Scientist: The target is an HTH HARE-type domain-containing protein from Bacillaceae: MAKKTYAIQLLKMVKDSKKAISYEQAAKSLKASNPQLQDTTKNTLGIKNILERFVEIGTMSKTKAGNYK

The starting nanobody, numbered sequentially along its chain, is: EVQLVESGGGLVQPGGSLRLSCAASRFTFSKADMYWVRQAPGKGLEWVSEIDSDDGSTKYPDSVKGRFTISRDNAKNTLYLQMNSLRPEDTAVYYCAAIIFPDDSDDFNGVSVYRGQGTLVTVSS

Structure prediction before any mutation:
Amino acid sequence: MAKKTYAIQLLKMVKDSKKAISYEQAAKSLKASNPQLQDTTKNTLGIKNILERFVEIGTMSKTKAGNYK
Amino acid sequence: EVQLVESGGGLVQPGGSLRLSCAASRFTFSKADMYWVRQAPGKGLEWVSEIDSDDGSTKYPDSVKGRFTISRDNAKNTLYLQMNSLRPEDTAVYYCAAIIFPDDSDDFNGVSVYRGQGTLVTVSS
Repeated sequence: MAKKTYAIQLLKMVKDSKKAISYEQAAKSLKASNPQLQDTTKNTLGIKNILERFVEIGTMSKTKAGNYK
Repeated sequence: EVQLVESGGGLVQPGGSLRLSCAASRFTFSKADMYWVRQAPGKGLEWVSEIDSDDGSTKYPDSVKGRFTISRDNAKNTLYLQMNSLRPEDTAVYYCAAIIFPDDSDDFNGVSVYRGQGTLVTVSS
């Protein structure tokens, strides 16, 4: 449940953004909206992994700079 | 091993309709979020529809909203995409995809992604 909720928030965050965002920016925004999510390197890399999975199935894409849209 | 097999693609004139099917096996279909994505010639993958496993809610990008309808039949383990009012820019290989979230994981590991081999839709006069 919690992981699906975070994944949905990440997808919406990226799709609503006018500019491609980095995984660090996505992690910062997700943590701001979810105070229970600790600010750790492990959690930040986990957020990147979810974004990469969305790229893998085509719900997001990556720019040459490595940002997500 | 998870299997997703798309069918129903073909050649259709602009303004026409097609219905795509995706036969799913070897996972709990009713618990997977399901997606249709497409890849037009020379382009990247584009999301075209999503159906939620929990409440059945659907989402579409503006480019297809009102023309495409995603649905699922959990009894038949089948995902559908009804495509109406087709345009030449809808020409693409259409893929069925699944995202499966594990019940219990402490570090975002275990999210699984599957995508089929695709079915070609060509919209041309």

Every structure and effect on binding here is a computational prediction, not a measurement.

The first mutation is Tyr35 to Arg in the binder's CDR1, where the tyrosine rests against target Ile57 and Thr59. What is the predicted effect on binding?

Colleague: Negative, so the starting design remains our reference. The variant has no reliable pose, but a charged side chain may be a poor neighbour for hydrophobic Ile57.

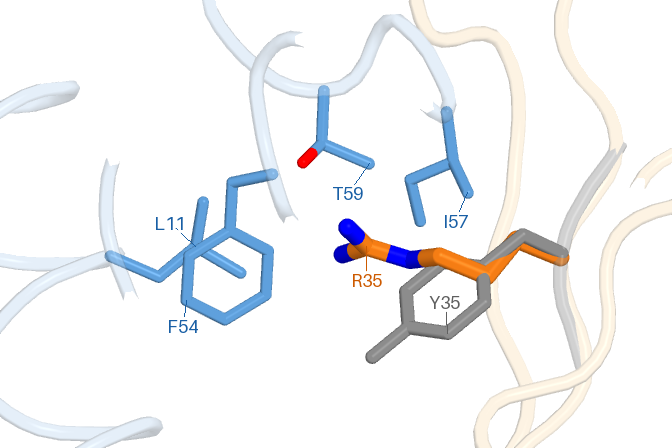
Tyr35 to Arg on the earlier pose, with the old side chain gray, the new one orange, and target Leu11, Phe54, Ile57 and Thr59 blue. Each close-up shows one of several predicted models, with close polar atoms joined by dashes; the text counts only contacts that most of the models share.

Scientist: In CDR3, Ile99 sits against target Phe54 and Ile57. Would swapping the reference for the Ile99 to Arg variant improve our hit?

Colleague: No, a predicted setback. Again the binder cannot be placed with confidence. Arginine probably brings a hard-to-bury charge to a nonpolar patch.

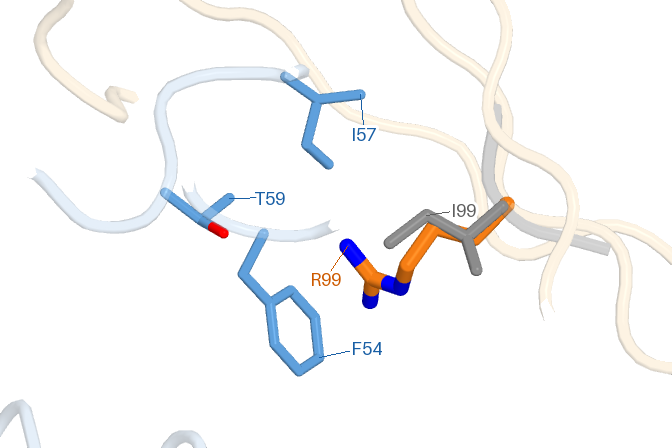
Ile99 to Arg on the earlier pose, with target Phe54, Ile57 and Thr59.

Scientist: Back at the ring beside target Ile57 and Thr59, does Tyr35 to Pro favour or disfavour binding?

Colleague: It is predicted to do neither, and we keep tyrosine. The pose is uncertain, so contacts cannot explain why proline is tolerated when arginine is not.

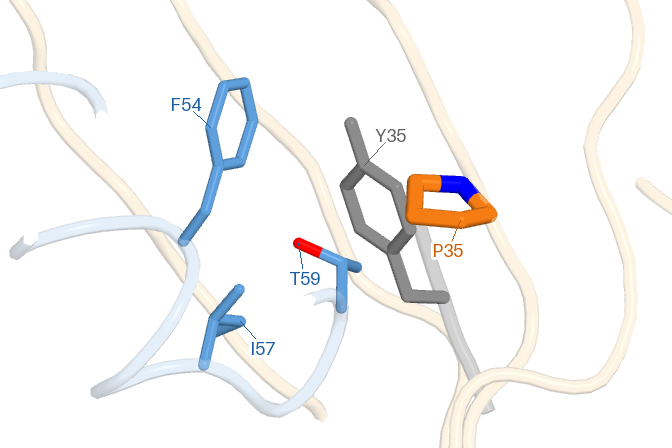
Tyr35 to Pro, with target Phe54, Ile57 and Thr59.

Scientist: Asp33 in CDR1 forms a salt bridge with target Lys4. With Asp33 to Lys, does the binder become less sticky?

Colleague: No, about equally sticky as modelled, and the reference stands. The pose shifts, with Lys33 meeting target Leu11 and binder Ile99 and Phe101 reaching target Thr59 and Ile8. That packing may offset the losses, which include two salt bridges to Lys4 and a backbone hydrogen bond from binder Trp47.

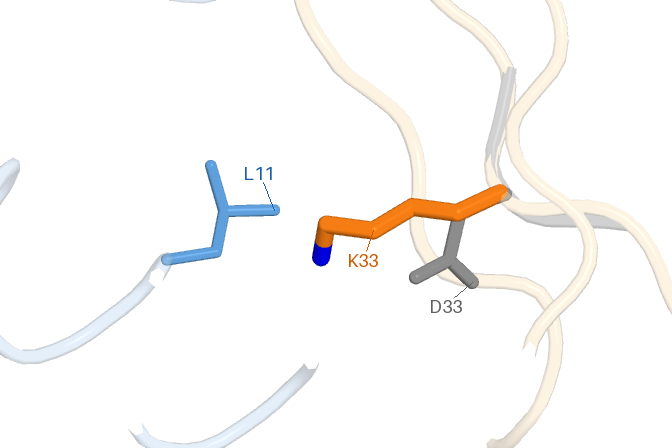
Asp33 to Lys, with the old binder laid onto the new pose beside target Leu11.

Scientist: Next come two CDR3 mutations together, Phe108 to Leu and Ser112 to Arg. The phenylalanine touches target Lys3, Tyr6, Gly46, Ile47 and Ile50, while the serine has no lasting partner. What is their effect?

Colleague: Positive in the prediction, making this the reference. Leu108 keeps those contacts except Ile47 and adds a backbone hydrogen bond to target Asn49, though two framework contacts with target Gly58 go. Arg112 finds no steady partner either. Leucine may fit better against the helices, but neither mutation can take the credit alone.

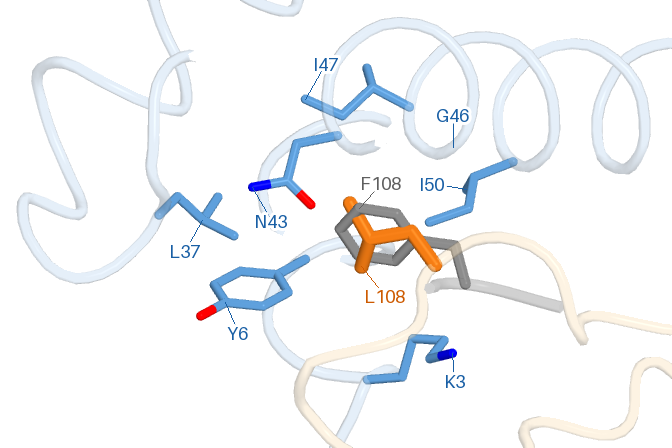
Phe108 to Leu, with target Lys3, Tyr6, Gly46, Ile47 and Ile50 among its neighbours.

Scientist: Would adopting Asp33 to Asn, at the salt bridge to target Lys4, improve our hit?

Colleague: No, a computed setback, and no dependable pose emerges. Neutral asparagine cannot form the bridge, and perhaps nothing compensates in this design.

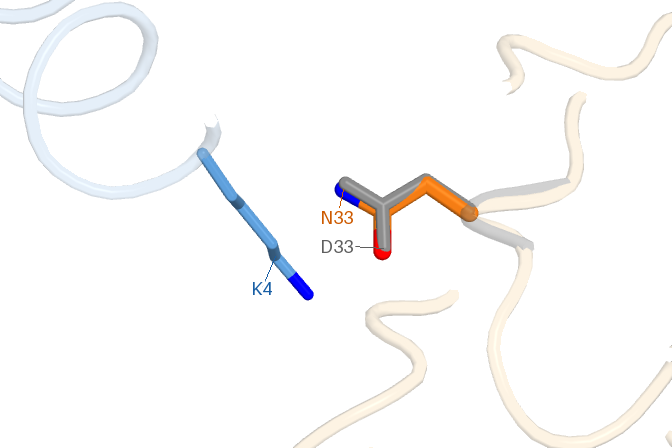
Asp33 to Asn on the earlier pose, with target Lys4.

Scientist: Val111 in CDR3 lies against target Lys3 and Arg53. Does Val111 to Tyr favour or disfavour binding?

Colleague: It disfavours predicted binding. Tyrosine hydrogen-bonds to the Lys3 backbone and touches target Ala7 and Ile50, but binder Phe101 loses Lys3 and Ala7. The larger ring seems to compete with its own neighbour.

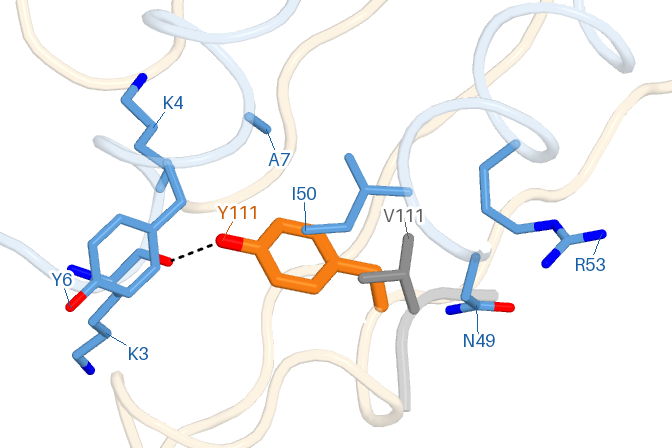
Val111 to Tyr, with target Lys3, Ala7, Ile50 and Arg53 among those drawn.

Scientist: That CDR3 neighbour covers target Lys3, Lys4 and Ala7. With Phe101 to Glu, does the binder become less sticky?

Colleague: Yes, it is expected to be less sticky. Glutamate hydrogen-bonds to target Thr5 in a shifted pose, and despite added packing elsewhere, binder Asp33 and Ser53 lose their bonds to Lys4. Nearby lysines need not call for an acid: their long carbon chains, along with Ala7, probably suit a ring better.

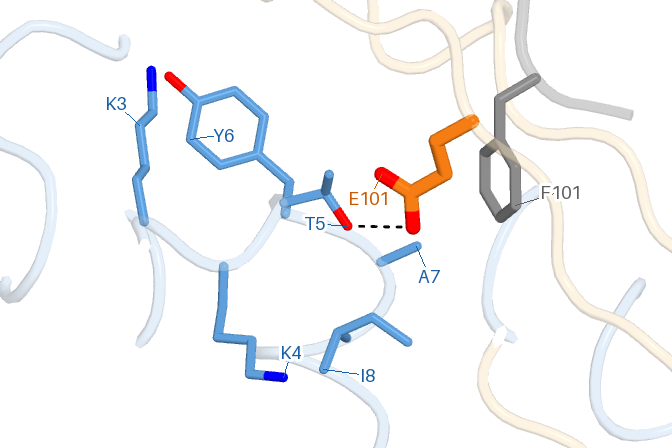
Phe101 to Glu, with target Lys3 through Ile8.

Scientist: Val113 in CDR3 contacts target Arg53, Glu56 and Ile57. What is the effect of Val113 to Ala?

Colleague: Positive, as computed, and it becomes the reference. Alanine retains only Arg53, and binder Pro102 leaves target Lys3. However, framework Val37 and Leu45 now meet target Gly58, and framework Trp47 meets target Lys15. A smaller side chain may let that face of the nanobody settle closer.

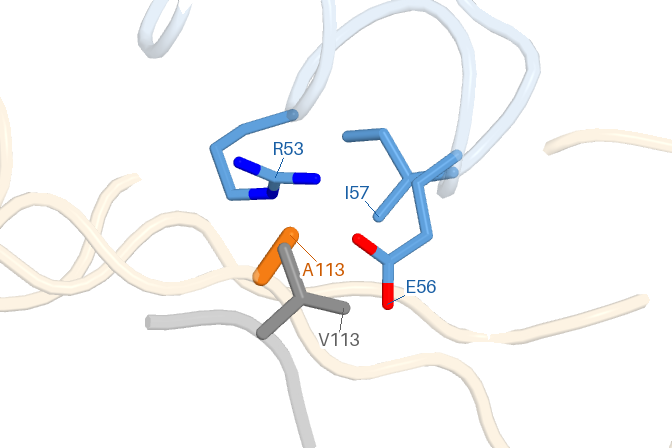
Val113 to Ala, with target Arg53, Glu56 and Ile57.

Scientist: Asn109 in CDR3 only grazes target Lys42, Leu45, Gly46 and Asn49. Would switching to the Asn109 to Asp variant be an improvement?

Colleague: No, a lateral change in the prediction, so asparagine stays. Aspartate sits against Asn49 with a backbone hydrogen bond, and binder Asp107 gains a salt bridge to Lys42. These polar contacts may only repay the cost of shedding water.

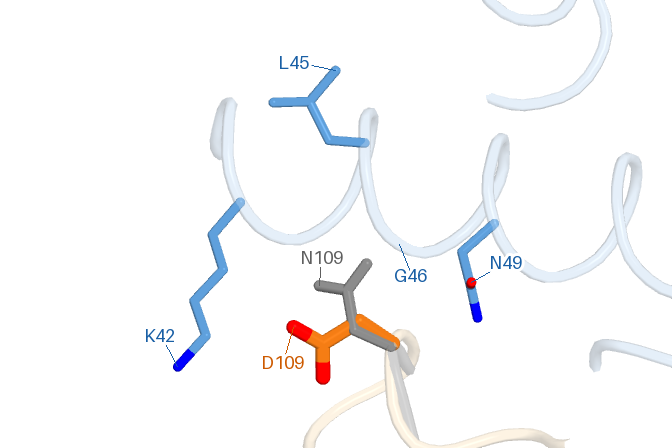
Asn109 to Asp, with target Lys42, Leu45, Gly46 and Asn49.

Scientist: Asp106 in CDR3 has no consistent target contact. Does Asp106 to Gly favour or disfavour binding?

Colleague: It disfavours binding as modelled. Glycine just brushes target Lys3, and binder Trp47 loses target Lys15. The local contacts explain little, though glycine could make the loop floppier and costlier to order.

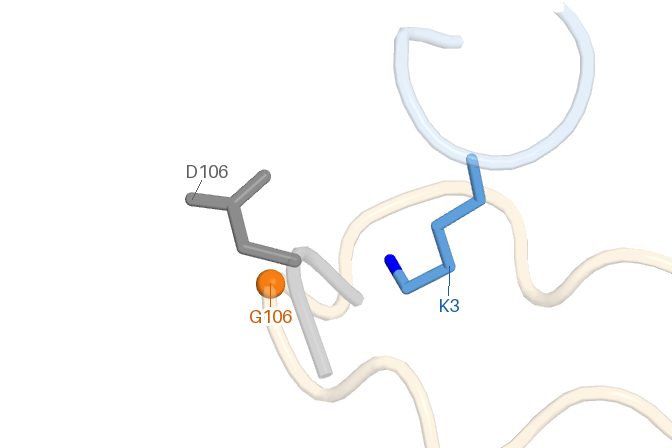
Asp106 to Gly, with target Lys3.

Scientist: Asp33 still pairs with target Lys4 in the reference carrying Ala113. With Asp33 to Asn here, does the binder become less sticky?

Colleague: No, it is predicted to become stickier, and we carry it forward. The bridge goes, but Asn33 and binder Asp52 both meet target Ile8, while binder Val37 reaches target Thr59. Only position 113 differs from the earlier attempt, so alanine there may permit a seating in which this packing outweighs the lost charge pair.

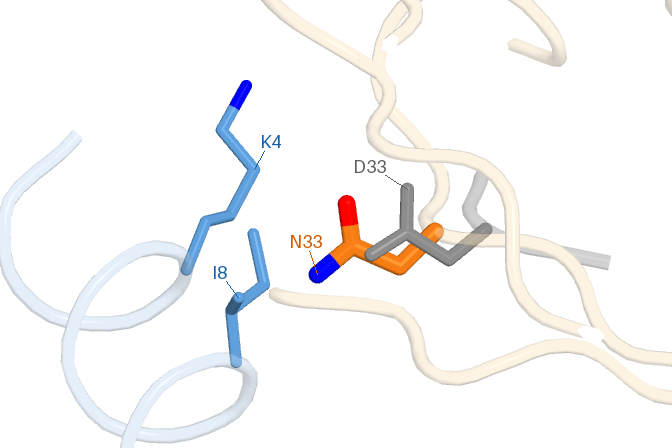
Asp33 to Asn, with target Lys4 and Ile8.

Scientist: Binder Asn109 now has a backbone hydrogen bond to target Asn49. Would Asn109 to Asp improve on this reference?

Colleague: No, this time it is a predicted setback. That bond survives and binder Pro102 and Leu108 gain contacts, but binder Asn33 loses target Ile8, Val111 loses target Asn49, and Asp103 loses a salt bridge to target Lys3. Another charge in an acidic loop may disturb this arrangement more than the previous one.

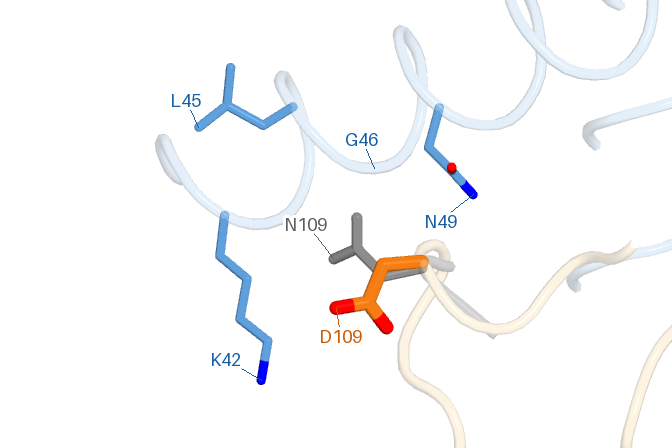
Asn109 to Asp, with target Lys42, Leu45, Gly46 and Asn49.

Scientist: Binder Val111 currently nestles among target Asn49, Ile50 and Arg53. Does Val111 to Phe favour or disfavour binding?

Colleague: It strongly disfavours computed binding. The ring reaches target Ala7 and Phe54, but the pose shifts. Despite new contacts elsewhere, binder Tyr35 loses target Phe54 and Ile57, and binder Asp52 loses target Ile8. As with tyrosine, an aromatic ring looks too bulky here.

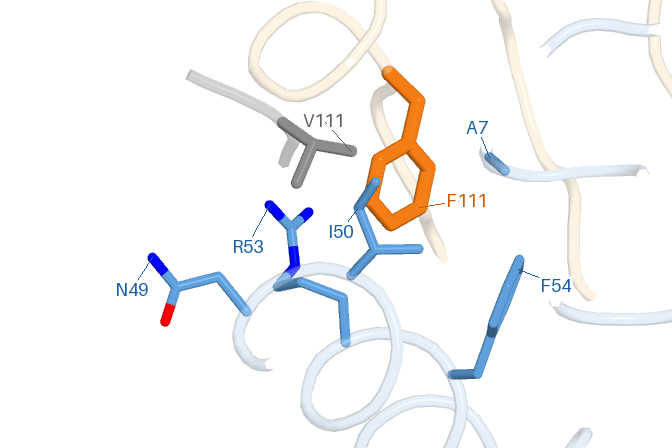
Val111 to Phe, with target Ala7, Asn49, Ile50, Arg53 and Phe54.

Scientist: Binder Ala113 touches only target Arg53. With Ala113 to Thr, does the binder become less sticky?

Colleague: Yes, far less sticky by prediction. Threonine hydrogen-bonds to Arg53 and meets target Phe54 and Ile57, but the binder moves, its Tyr35 losing those same two residues and its Asn33 losing target Ile8. Threonine branches close to the backbone, as valine does, which suggests that this position has little room.

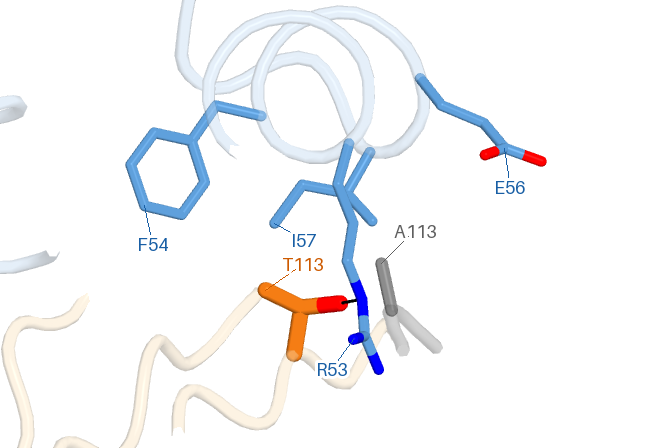
Ala113 to Thr, with target Arg53, Phe54, Glu56 and Ile57.

Scientist: Gly110 in CDR3 skims target Asn49. What is the effect of Gly110 to Ala?

Colleague: Neutral, as modelled, so glycine stays. Alanine hardly reaches Asn49 either. At target Lys3, a backbone hydrogen bond from binder Pro102 replaces the hydrogen bond and salt bridge from binder Asp103. The methyl group seems to add little.

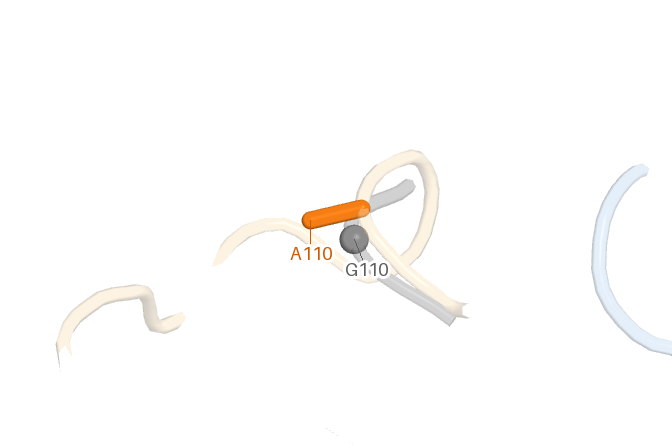
Gly110 to Ala, with no target residue close enough to draw.

Scientist: Asp104 in CDR3 makes only glancing contact with target Lys3. Would swapping the reference for the Asp104 to Asn variant improve our hit?

Colleague: Yes, a predicted improvement, and it becomes the reference. Asparagine has no stable target contact, and binder Pro102 again takes over from Asp103 at Lys3. The same exchange accompanies Gly110 to Ala, so it does not explain the gain. Removing a charge might ease repulsion within the acidic loop.

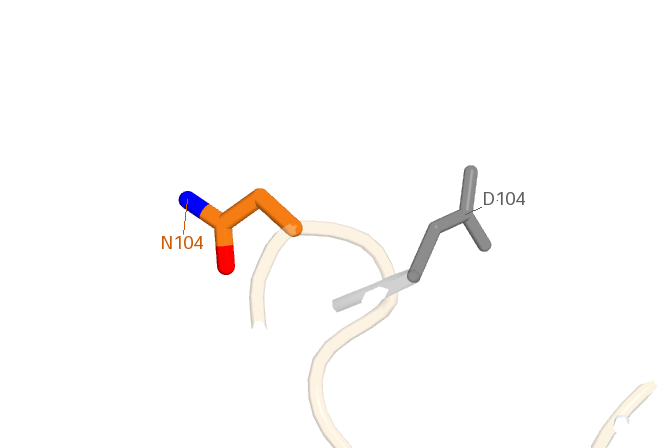
Asp104 to Asn, with no target residue close enough to draw.

Scientist: Which design comes out best overall?

Colleague: That variant, which combines Asp33 to Asn, Asp104 to Asn, Phe108 to Leu, Ser112 to Arg and Val113 to Ala. It has a confidently modelled interface and is predicted to bind far better than the start: EVQLVESGGGLVQPGGSLRLSCAASRFTFSKANMYWVRQAPGKGLEWVSEIDSDDGSTKYPDSVKGRFTISRDNAKNTLYLQMNSLRPEDTAVYYCAAIIFPDNSDDLNGVRAYRGQGTLVTVSS

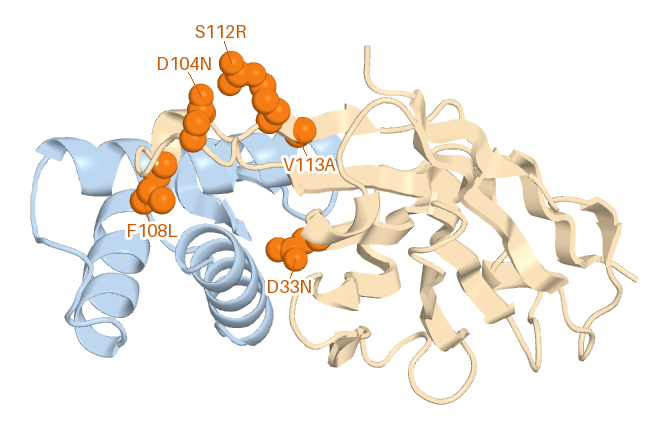
The final complex, with the target pale blue, the binder pale orange and the side chains that differ from the start as orange spheres.

Scientist: So what does this target want from a binder?

Colleague: The predictions favour nonpolar cover for its helices. Binder Tyr35 and Ile99 share target Phe54 and Ile57, aromatic Phe101 covers target Lys3, Lys4, Ala7 and Ile50, and Leu108 meets target Tyr6, Gly46 and Ile50. Framework Val37, Leu45 and Trp47 extend that surface. Polar groups hold the target's lysines, with binder Ser53 and Asp54 at Lys4 and backbone hydrogen bonds from Pro102 and Ser105 at Lys3.

They also favour small side chains facing target Arg53, namely valine at binder position 111 and alanine at 113. Neutral asparagine suits position 104, and suits 33 once Ala113 is present. They argue against arginine at 35 or 99, glutamate at 101, glycine at 106, aspartate at 109, rings at 111 and branching at 113. Extra contacts at one residue seem to be a poor trade when they pull others off the target.